KhpA is a small RNA-binding protein, and the version studied here came from an unclassified Armatimonadota bacterium. The site addressed by the antibody Fv comprised a charged loop, the helices on either side of it and a neighbouring strand.

Target sequence: MSLNPLVETLFRLAAQDEDAVSVSDKNDRGTMVYTVNVAPGDVGRVIGKDGRVVQCIRNVVSAVGAKGGSRTVVKVAARD

Starting Fv: VH: QVQLQQSGPELVRPGASVKMSCKASGYTFTYYNMHWVKQRPGQALEWIGMIYPEVGYTTLNQKFRGKATLNVDKSSNTAYMQLSSLTSEDSAVYYCARLPSYPSYWGQGTTLTVSS VL: DIQMTQSPASLSASVGETVTITCRASENIGDDLTWYQQKQGKSPQLLVYNADNLAEGVPSRFSGSGSGTQFSLKINSLQPEDFGGYFCQHSGLDSSTFGGGTKLEVK

In silico complex, binder last:
Amino acid sequence: MSLNPLVETLFRLAAQDEDAVSVSDKNDRGTMVYTVNVAPGDVGRVIGKDGRVVQCIRNVVSAVGAKGGSRTVVKVAARD
Amino acid sequence: QVQLQQSGPELVRPGASVKMSCKASGYTFTYYNMHWVKQRPGQALEWIGMIYPEVGYTTLNQKFRGKATLNVDKSSNTAYMQLSSLTSEDSAVYYCARLPSYPSYWGQGTTLTVSS
Amino acid sequence: DIQMTQSPASLSASVGETVTITCRASENIGDDLTWYQQKQGKSPQLLVYNADNLAEGVPSRFSGSGSGTQFSLKINSLQPEDFGGYFCQHSGLDSSTFGGGTKLEVK
């Protein structure tokens, strides 16, 4: 089961430019990998002080994934 | 069991560059900022900057722009700092640290001596 | 940028005394203030995070307090191992600042 809508919602809430948020997903040997792009000006915002924002997002996604029996990884994509 | 292992002491000439490393273990390296801190003997800690390893997002103290360059190698869980155009004022102990998150972790420090 | 003013710069005290170290921020930082201990020749060790939360393994004789612009670290009944350096720190989204430090010496 894809948690793409959840991941997208959480990053849109953290970002200033919600329309630039995109999420792709991939099943990598039983682990659901979500790759998130945000506007360049939002990178620091979605990471947060000392990674606190992105780590909170990861914790929520991980808990939901575990409930559904899947491991999850959330990645912020390398910038263009 | 979180560990930040820094590279050994460096003795270099003025005008040279040096690159020091900080190898992380016991946690997911890409999930947390890595900070670099300078401390001259008997003096206060001075924040150099930080890097978020997953994307390479870097923020530097204005004082160190042009002096310090931060990088990471995600495959080896290692952060790097390069200092350029070295002078005697750069002689110090340099720490890498996962800050100020609870819990926080510090490397053991790398001593840099700039001497003719 | 936020400035952190730490006082006193040095302090002499005897085992068993109670001491207080202060940090003042140049603007309101809420509770975003961290305290470290640093023994000579060693890396800093976390004592207190978020102004008043004691880190795991830190003796209960240490306590932090304050919010906004005024913060204190209190050490009750000093022990021999408590002598050394103490630093406060504030981190913002894009920066970090340390206080000037306090050297706590045995009298």
């Amino acid at each position: 089961m894809s948690l793409n809508p959840l991941v997208e919602t959480l990053f849109r809430l953290a970002a200033q430019d919600e329309d630039a948020v995109s999420v792709s997903d991939k099943n990598d040997r039983g682990t659901m990998v979500y790759t998130v792009n945000v506007a360049p000006g939002d990178v620091g915002r979605v990471i947060g002080k000392d990674g606190r924002v992105v780590q909170c997002i990861r914790n929520v996604v991980s808990a939901v994934g575990a409930k559904g029996g899947s491991r999850t990884v959330v990645k912020v994509a390398a910038r263009d | 069991q979180v560990q930040l292992q820094q590279s050994g002491p460096e003795l270099v000439r003025p005008g040279a560059s040096v690159k020091m490393s900080c190898k992380a273990s016991g946690y997911t390296f890409t999930y947390y900022n890595m900070h670099w801190v300078k401390q001259r003997p008997g003096q206060a800690l001075e924040w150099i900057g930080m890097i978020y390893p997953e994307v390479g997002y870097t923020t530097l103290n204005q004082k160190f722009r042009g002096k310090a360059t931060l990088n990471v190698d995600k495959s080896s869980n290692t952060a790097y700092m390069q200092l350029s155009s070295l002078t005697s004022e750069d002689s110090a102990v340099y720490y890498c640290a996962r800050l100020p998150s609870y819990p926080s972790y510090w490397g053991q420090g790398t001593t840099l001596t700039v001497s003719s | 940028d936020i400035q952190m003013t730490q006082s006193p710069a040095s302090l002499s005290a005897s085992v068993g005394e109670t001491v207080t170290i202060t940090c003042r921020a140049s603007e309101n930082i809420g509770d975003d203030l961290t305290w470290y201990q640093q023994k000579q020749g060693k890396s800093p060790q976390l004592l207190v995070y978020n102004a008043d939360n004691l880190a795991e393994g830190v003796p209960s004789r240490f306590s932090g307090s304050g919010s906004g612009t005024q913060f204190s670290l209190k050490i009750n009944s000093l022990q021999p191992e408590d002598f050394g350096g103490y630093f406060c720190q504030h981190s913002g989204l894009d920066s970090s600042t340390f206080g000037g430090g306090t050297k706590l010496e045995v009298k």

All structures and outcomes below were computed, so they are plausible but untested predictions. Numbering is sequential along each chain and follows no antibody scheme. Antibody residues are labelled heavy or light; the rest belong to the target. Each variant was built on and compared with the reference, the best design up to that point.

The first variant carried heavy p.Tyr31Phe, in CDR-H1, where the tyrosine lay against target Arg58. Binding probably persisted unchanged, and the starting design remained the reference. The phenylalanine rested on Gln55 and Arg58, suggesting that the hydroxyl was dispensable.

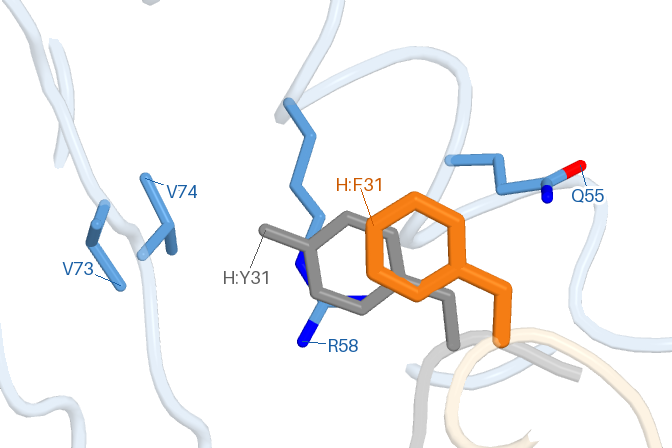
Heavy p.Tyr31Phe near target Gln55 and Arg58, with the old side chain gray, the new one orange and target residues blue. Here and below, any dashes link polar atoms that lie close in one sampled model; some don't hold up in repeat predictions, and the text doesn't count them.

The second variant combined heavy p.Glu54Asp and p.Pro100Glu. In CDR-H2, heavy Glu54 formed a salt bridge with Arg58, touched Lys75 and Val76, and hydrogen-bonded to the Val76 backbone; in CDR-H3, heavy Pro100 rested on Asp50. The pair likely won on binding by a wide margin, and became the reference.

The shorter heavy Asp54 kept only the salt bridge. Heavy Glu100 lay against Lys49 and Asp50 and made hydrogen bonds involving the Asp50 backbone and Arg52, while heavy Tyr32 and Asn33 also engaged Asp50. A closer grip on the loop may have outweighed both the like charge beside Asp50 and the contacts lost at Arg58 and Val76, although neither mutation was tested alone.

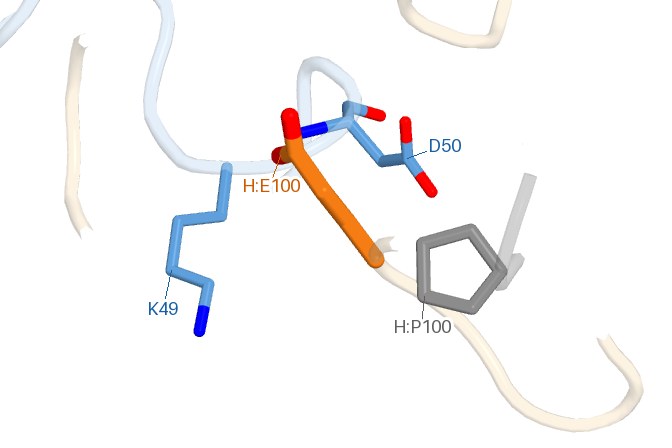
Heavy p.Pro100Glu beside target Lys49 and Asp50.

Next came heavy p.Tyr32His with light p.Gly92Glu. The tyrosine sat against Asp50, and the CDR-L3 glycine only grazed Lys49. This variant was predicted to bind better, and both mutations were retained. Heavy His32 added a hydrogen bond to Asp50 and light Leu93 reached Lys49, although heavy Glu100 and Ser101 lost their hydrogen bonds to Asp50. Light Glu92 remained marginal. The histidine's bond or a looser attraction between the glutamate and Lys49 could have contributed.

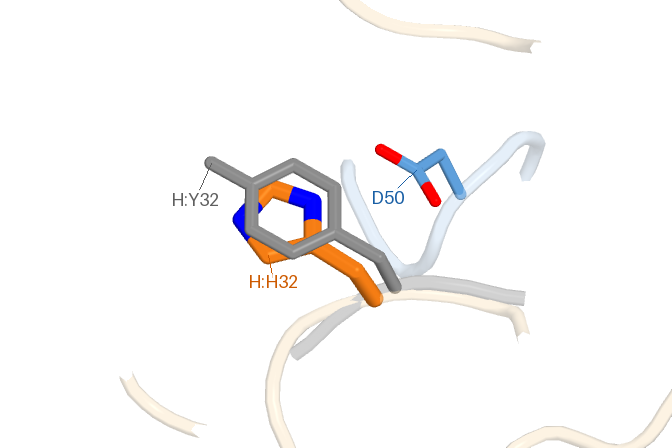
Heavy p.Tyr32His beside target Asp50.

Heavy p.Tyr31Lys replaced a ring that now rested on Gln55. The predicted outcome, relative to the reference, was a large loss, and the mutation was discarded. The variant could not be placed reliably on the target. Lysine probably suited the position poorly because it removed a flat surface and brought a positive charge near Arg58.

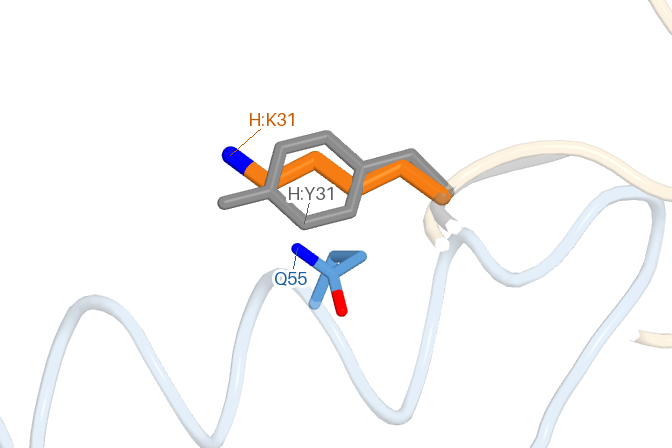
Heavy p.Tyr31Lys, overlaid on the reference pose, near target Gln55.

The following variant joined heavy p.Asn33Tyr and p.Asp54Glu to light p.Gly30Asp. Heavy Asn33 made a backbone hydrogen bond with Asp50, heavy Asp54 paired with Arg58, and light Gly30 had no stable contact. Binding probably improved, and all three mutations entered the reference.

Heavy Tyr33 packed against Ile47 and Asp50, and the restored heavy Glu54 again reached Val76 while keeping its salt bridge. Heavy Tyr31 shifted back to Arg58, heavy His32 left Asp50, and light Asp30 stayed clear of the target. Added packing and the longer acid were plausible causes, but their shares could not be separated.

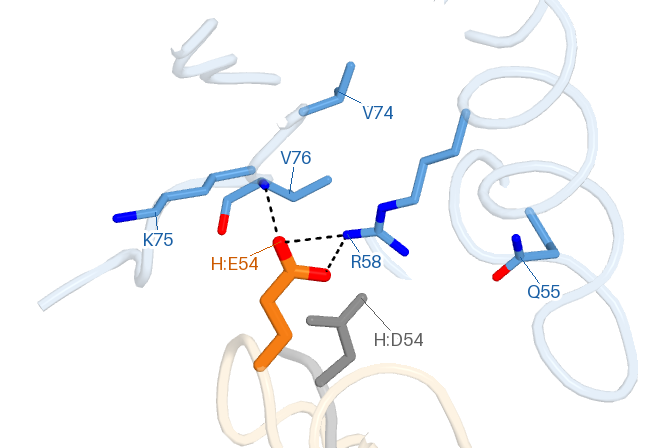
Heavy p.Asp54Glu with target Gln55, Arg58 and Val74 to Val76.

Heavy p.Tyr33Glu was then paired with heavy p.Leu99Met. The tyrosine covered Ile47 and Asp50, whereas the leucine only brushed Asp50. Against the reference, the pair likely lost heavily on binding and was rejected. No dependable pose emerged. A carboxylate between hydrophobic Ile47 and acidic Asp50 would suit neither, though the methionine may also have mattered.

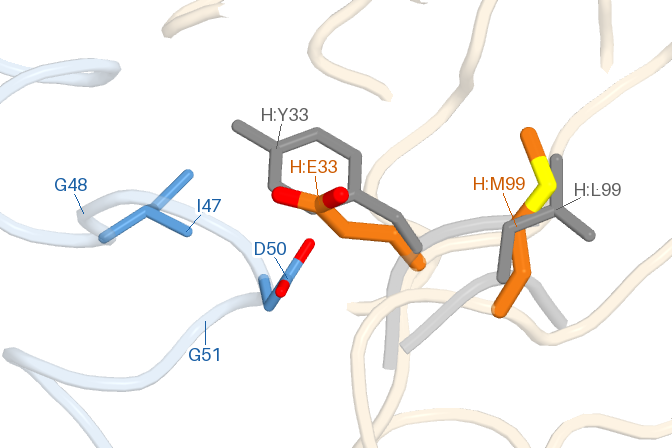
Heavy p.Tyr33Glu and p.Leu99Met, overlaid on the reference pose, near target Ile47 and Asp50.

Heavy p.Tyr31Leu and light p.Asp32Gln altered the ring on Arg58 and the CDR-L1 salt bridge to Lys49. This variant was predicted to bind much worse and was dropped. The leucine scarcely reached Gln55 and Arg58, and the neutral glutamine only skimmed Lys49. Losing either the packing or the charge pair could have been responsible.

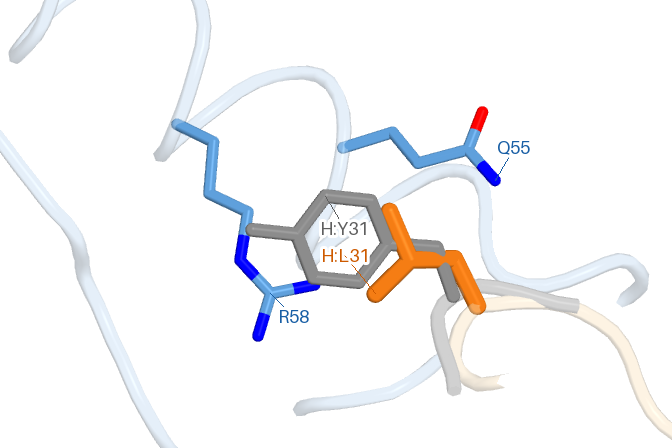
Heavy p.Tyr31Leu near target Gln55 and Arg58.

Light p.Ser91His changed a CDR-L3 residue that made a backbone hydrogen bond with Lys49. The computed binding outcome was a tie, so the serine stayed. The histidine preserved that bond, leaned on Lys49 and Asp50, and hydrogen-bonded to Asp50. The extra contacts brought no evident benefit.

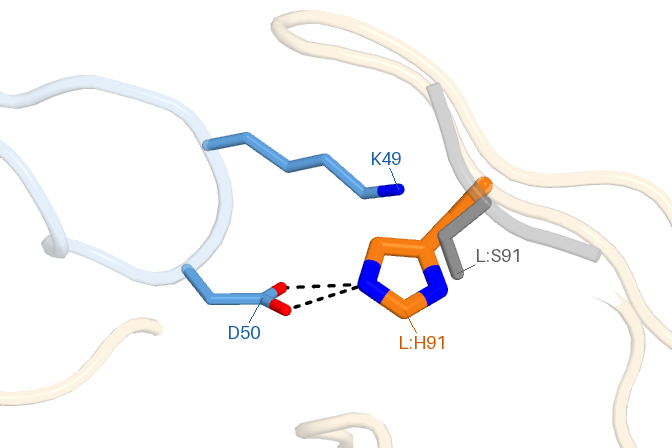
Light p.Ser91His beside target Lys49 and Asp50.

Heavy p.Tyr31Trp with light p.Glu92Asp enlarged the ring on Arg58 and shortened the acid at the fringe of Lys49. Binding probably stayed about the same, and the reference stood. The tryptophan lay on Gln55 and Arg58, as phenylalanine had, while the aspartate remained peripheral. Heavy position 31 thus appeared to accept aromatic rings of different sizes.

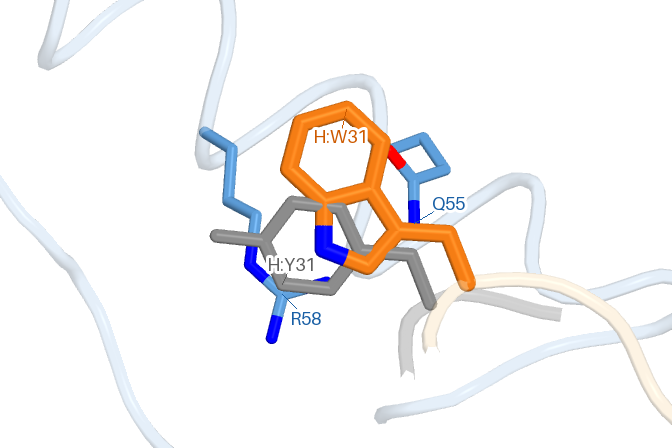
Heavy p.Tyr31Trp near target Gln55 and Arg58.

Another variant combined heavy p.Tyr31Leu and p.Glu54Leu with light p.Asp32Arg. The original residues supplied packing on Arg58, the links to Arg58 and Val76, and the salt bridge to Lys49, respectively. It likely fell far behind the reference on binding and was set aside. Its position on the target was uncertain, plausibly because the salt bridges were abolished and an arginine was introduced opposite Lys49.

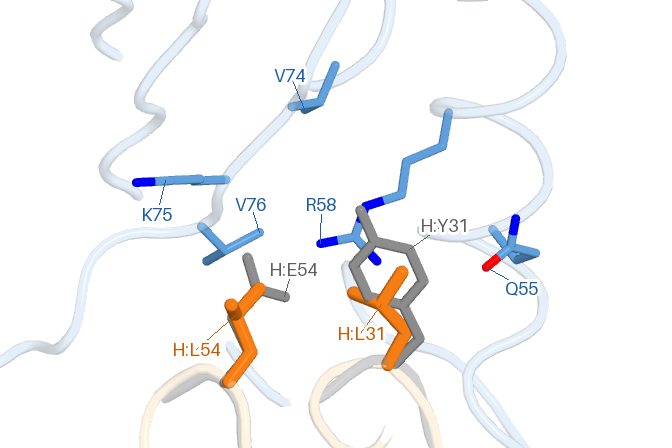
Heavy p.Glu54Leu and p.Tyr31Leu, overlaid on the reference pose, near target Gln55, Arg58 and Val76.

Heavy p.Tyr52Ser and p.Leu99Pro were tried with light p.Asp32Ser. Heavy Tyr52 packed against Ile47, heavy Leu99 grazed Asp50, and light Asp32 paired with Lys49. The variant was predicted to bind far worse and was not kept. No convincing complex was obtained. Serines could supply neither the ring's bulk nor the acid's charge, and proline may have distorted CDR-H3.

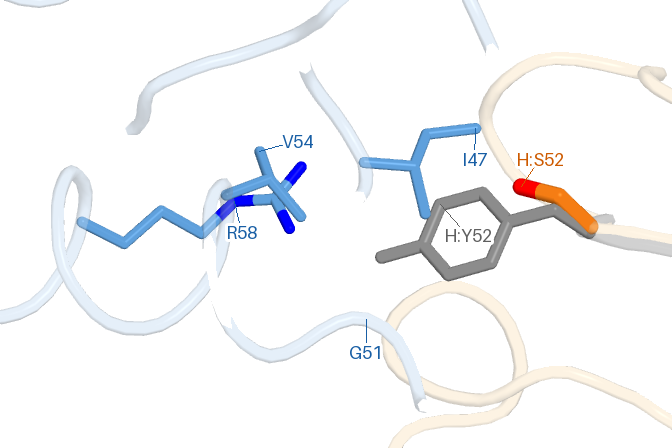
Heavy p.Tyr52Ser, overlaid on the reference pose, near target Ile47, Gly51, Val54 and Arg58.

Heavy p.Tyr31Glu and p.Tyr52Ile, with light p.Glu92Ser, replaced the rings on Arg58 and Ile47 and the acid near Lys49. The expected result for binding was a large loss, leaving the reference unchanged. The pose was again unreliable. A possible charge pair with Arg58 and a hydrophobic isoleucine apparently did not compensate for the missing rings, although no mutation could be blamed individually.

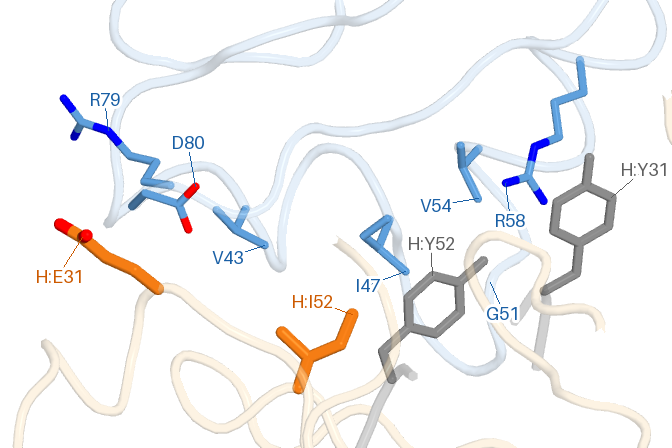
Heavy p.Tyr52Ile and p.Tyr31Glu with target residues including Ile47, Val54 and Arg58.

Heavy p.Pro103Ser changed a CDR-H3 residue with no lasting target contact. Binding probably improved, and this variant became the reference. The serine made no stable contact either, but nearby heavy Ser101 regained backbone and side-chain hydrogen bonds with Asp50. Removing the rigid proline may have let CDR-H3 settle against the target loop.

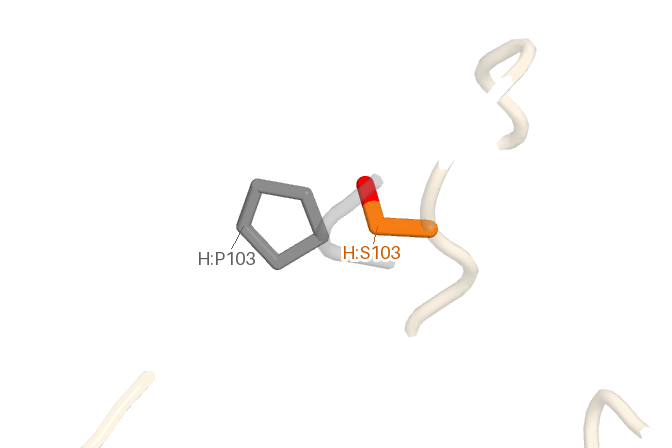
Heavy p.Pro103Ser, with no target residue close enough to be drawn.

Heavy p.Ser101Thr and p.Ser104Ala were combined with light p.Ala55Phe. Heavy Ser101 hydrogen-bonded to Asp50 and Arg52, while the other two positions lay off the interface. The variant likely tied with the reference on binding and was not adopted. The threonine held Asp50 but not Arg52, heavy Glu54 lost touch with Lys75, and the other new residues made no steady contact.

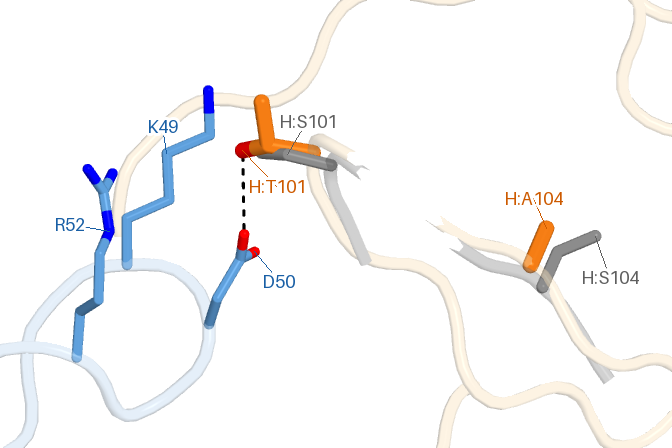
Heavy p.Ser101Thr and p.Ser104Ala, shown with target Lys49, Asp50 and Arg52.

Heavy p.Ser101Thr was also tested alone, replacing the same partner of Asp50 and Arg52. It was predicted to bind about as well as the reference, so serine was retained. Threonine again kept only the bonds to Asp50, suggesting that either hydroxyl residue served and that the Arg52 bond added little.

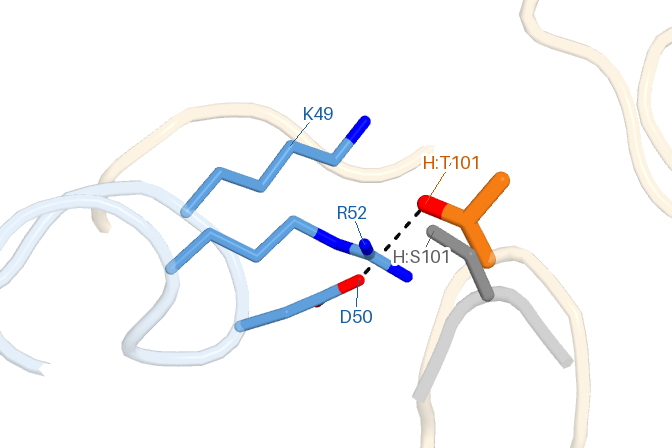
Heavy p.Ser101Thr beside target Lys49, Asp50 and Arg52.

The best design was therefore the reference established by heavy p.Pro103Ser. It also carried heavy p.Tyr32His, p.Asn33Tyr and p.Pro100Glu and light p.Gly30Asp and p.Gly92Glu, with heavy position 54 back at glutamate. Its interface was modelled with confidence, and it was predicted to bind far better than the starting Fv.

Final Fv: VH: QVQLQQSGPELVRPGASVKMSCKASGYTFTYHYMHWVKQRPGQALEWIGMIYPEVGYTTLNQKFRGKATLNVDKSSNTAYMQLSSLTSEDSAVYYCARLESYSSYWGQGTTLTVSS VL: DIQMTQSPASLSASVGETVTITCRASENIDDDLTWYQQKQGKSPQLLVYNADNLAEGVPSRFSGSGSGTQFSLKINSLQPEDFGGYFCQHSELDSSTFGGGTKLEVK

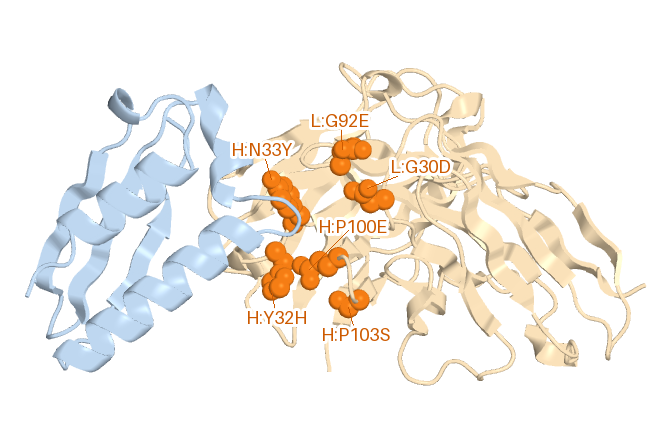
The final complex, with the target pale blue, the Fv pale orange and side chains that differ from the start as orange spheres.

Overall, the predictions favored acids opposite the target's basic residues: light Asp32 at Lys49, and heavy position 54 at Arg58, where glutamate also reached the Val76 backbone. They favored an aromatic ring at heavy 31 against Gln55 and Arg58, and tyrosines at heavy 33 and 52 around Ile47, alongside the unvaried heavy Tyr57. Asp50 was best served by a small hydroxyl residue at heavy 101, in a CDR-H3 with glutamate at 100 and serine in place of proline at 103. The changes to avoid were replacing those rings with non-aromatic side chains, removing the salt-bridging acids and placing positive charge near Lys49 or Arg58, although most of that evidence came from combined mutations.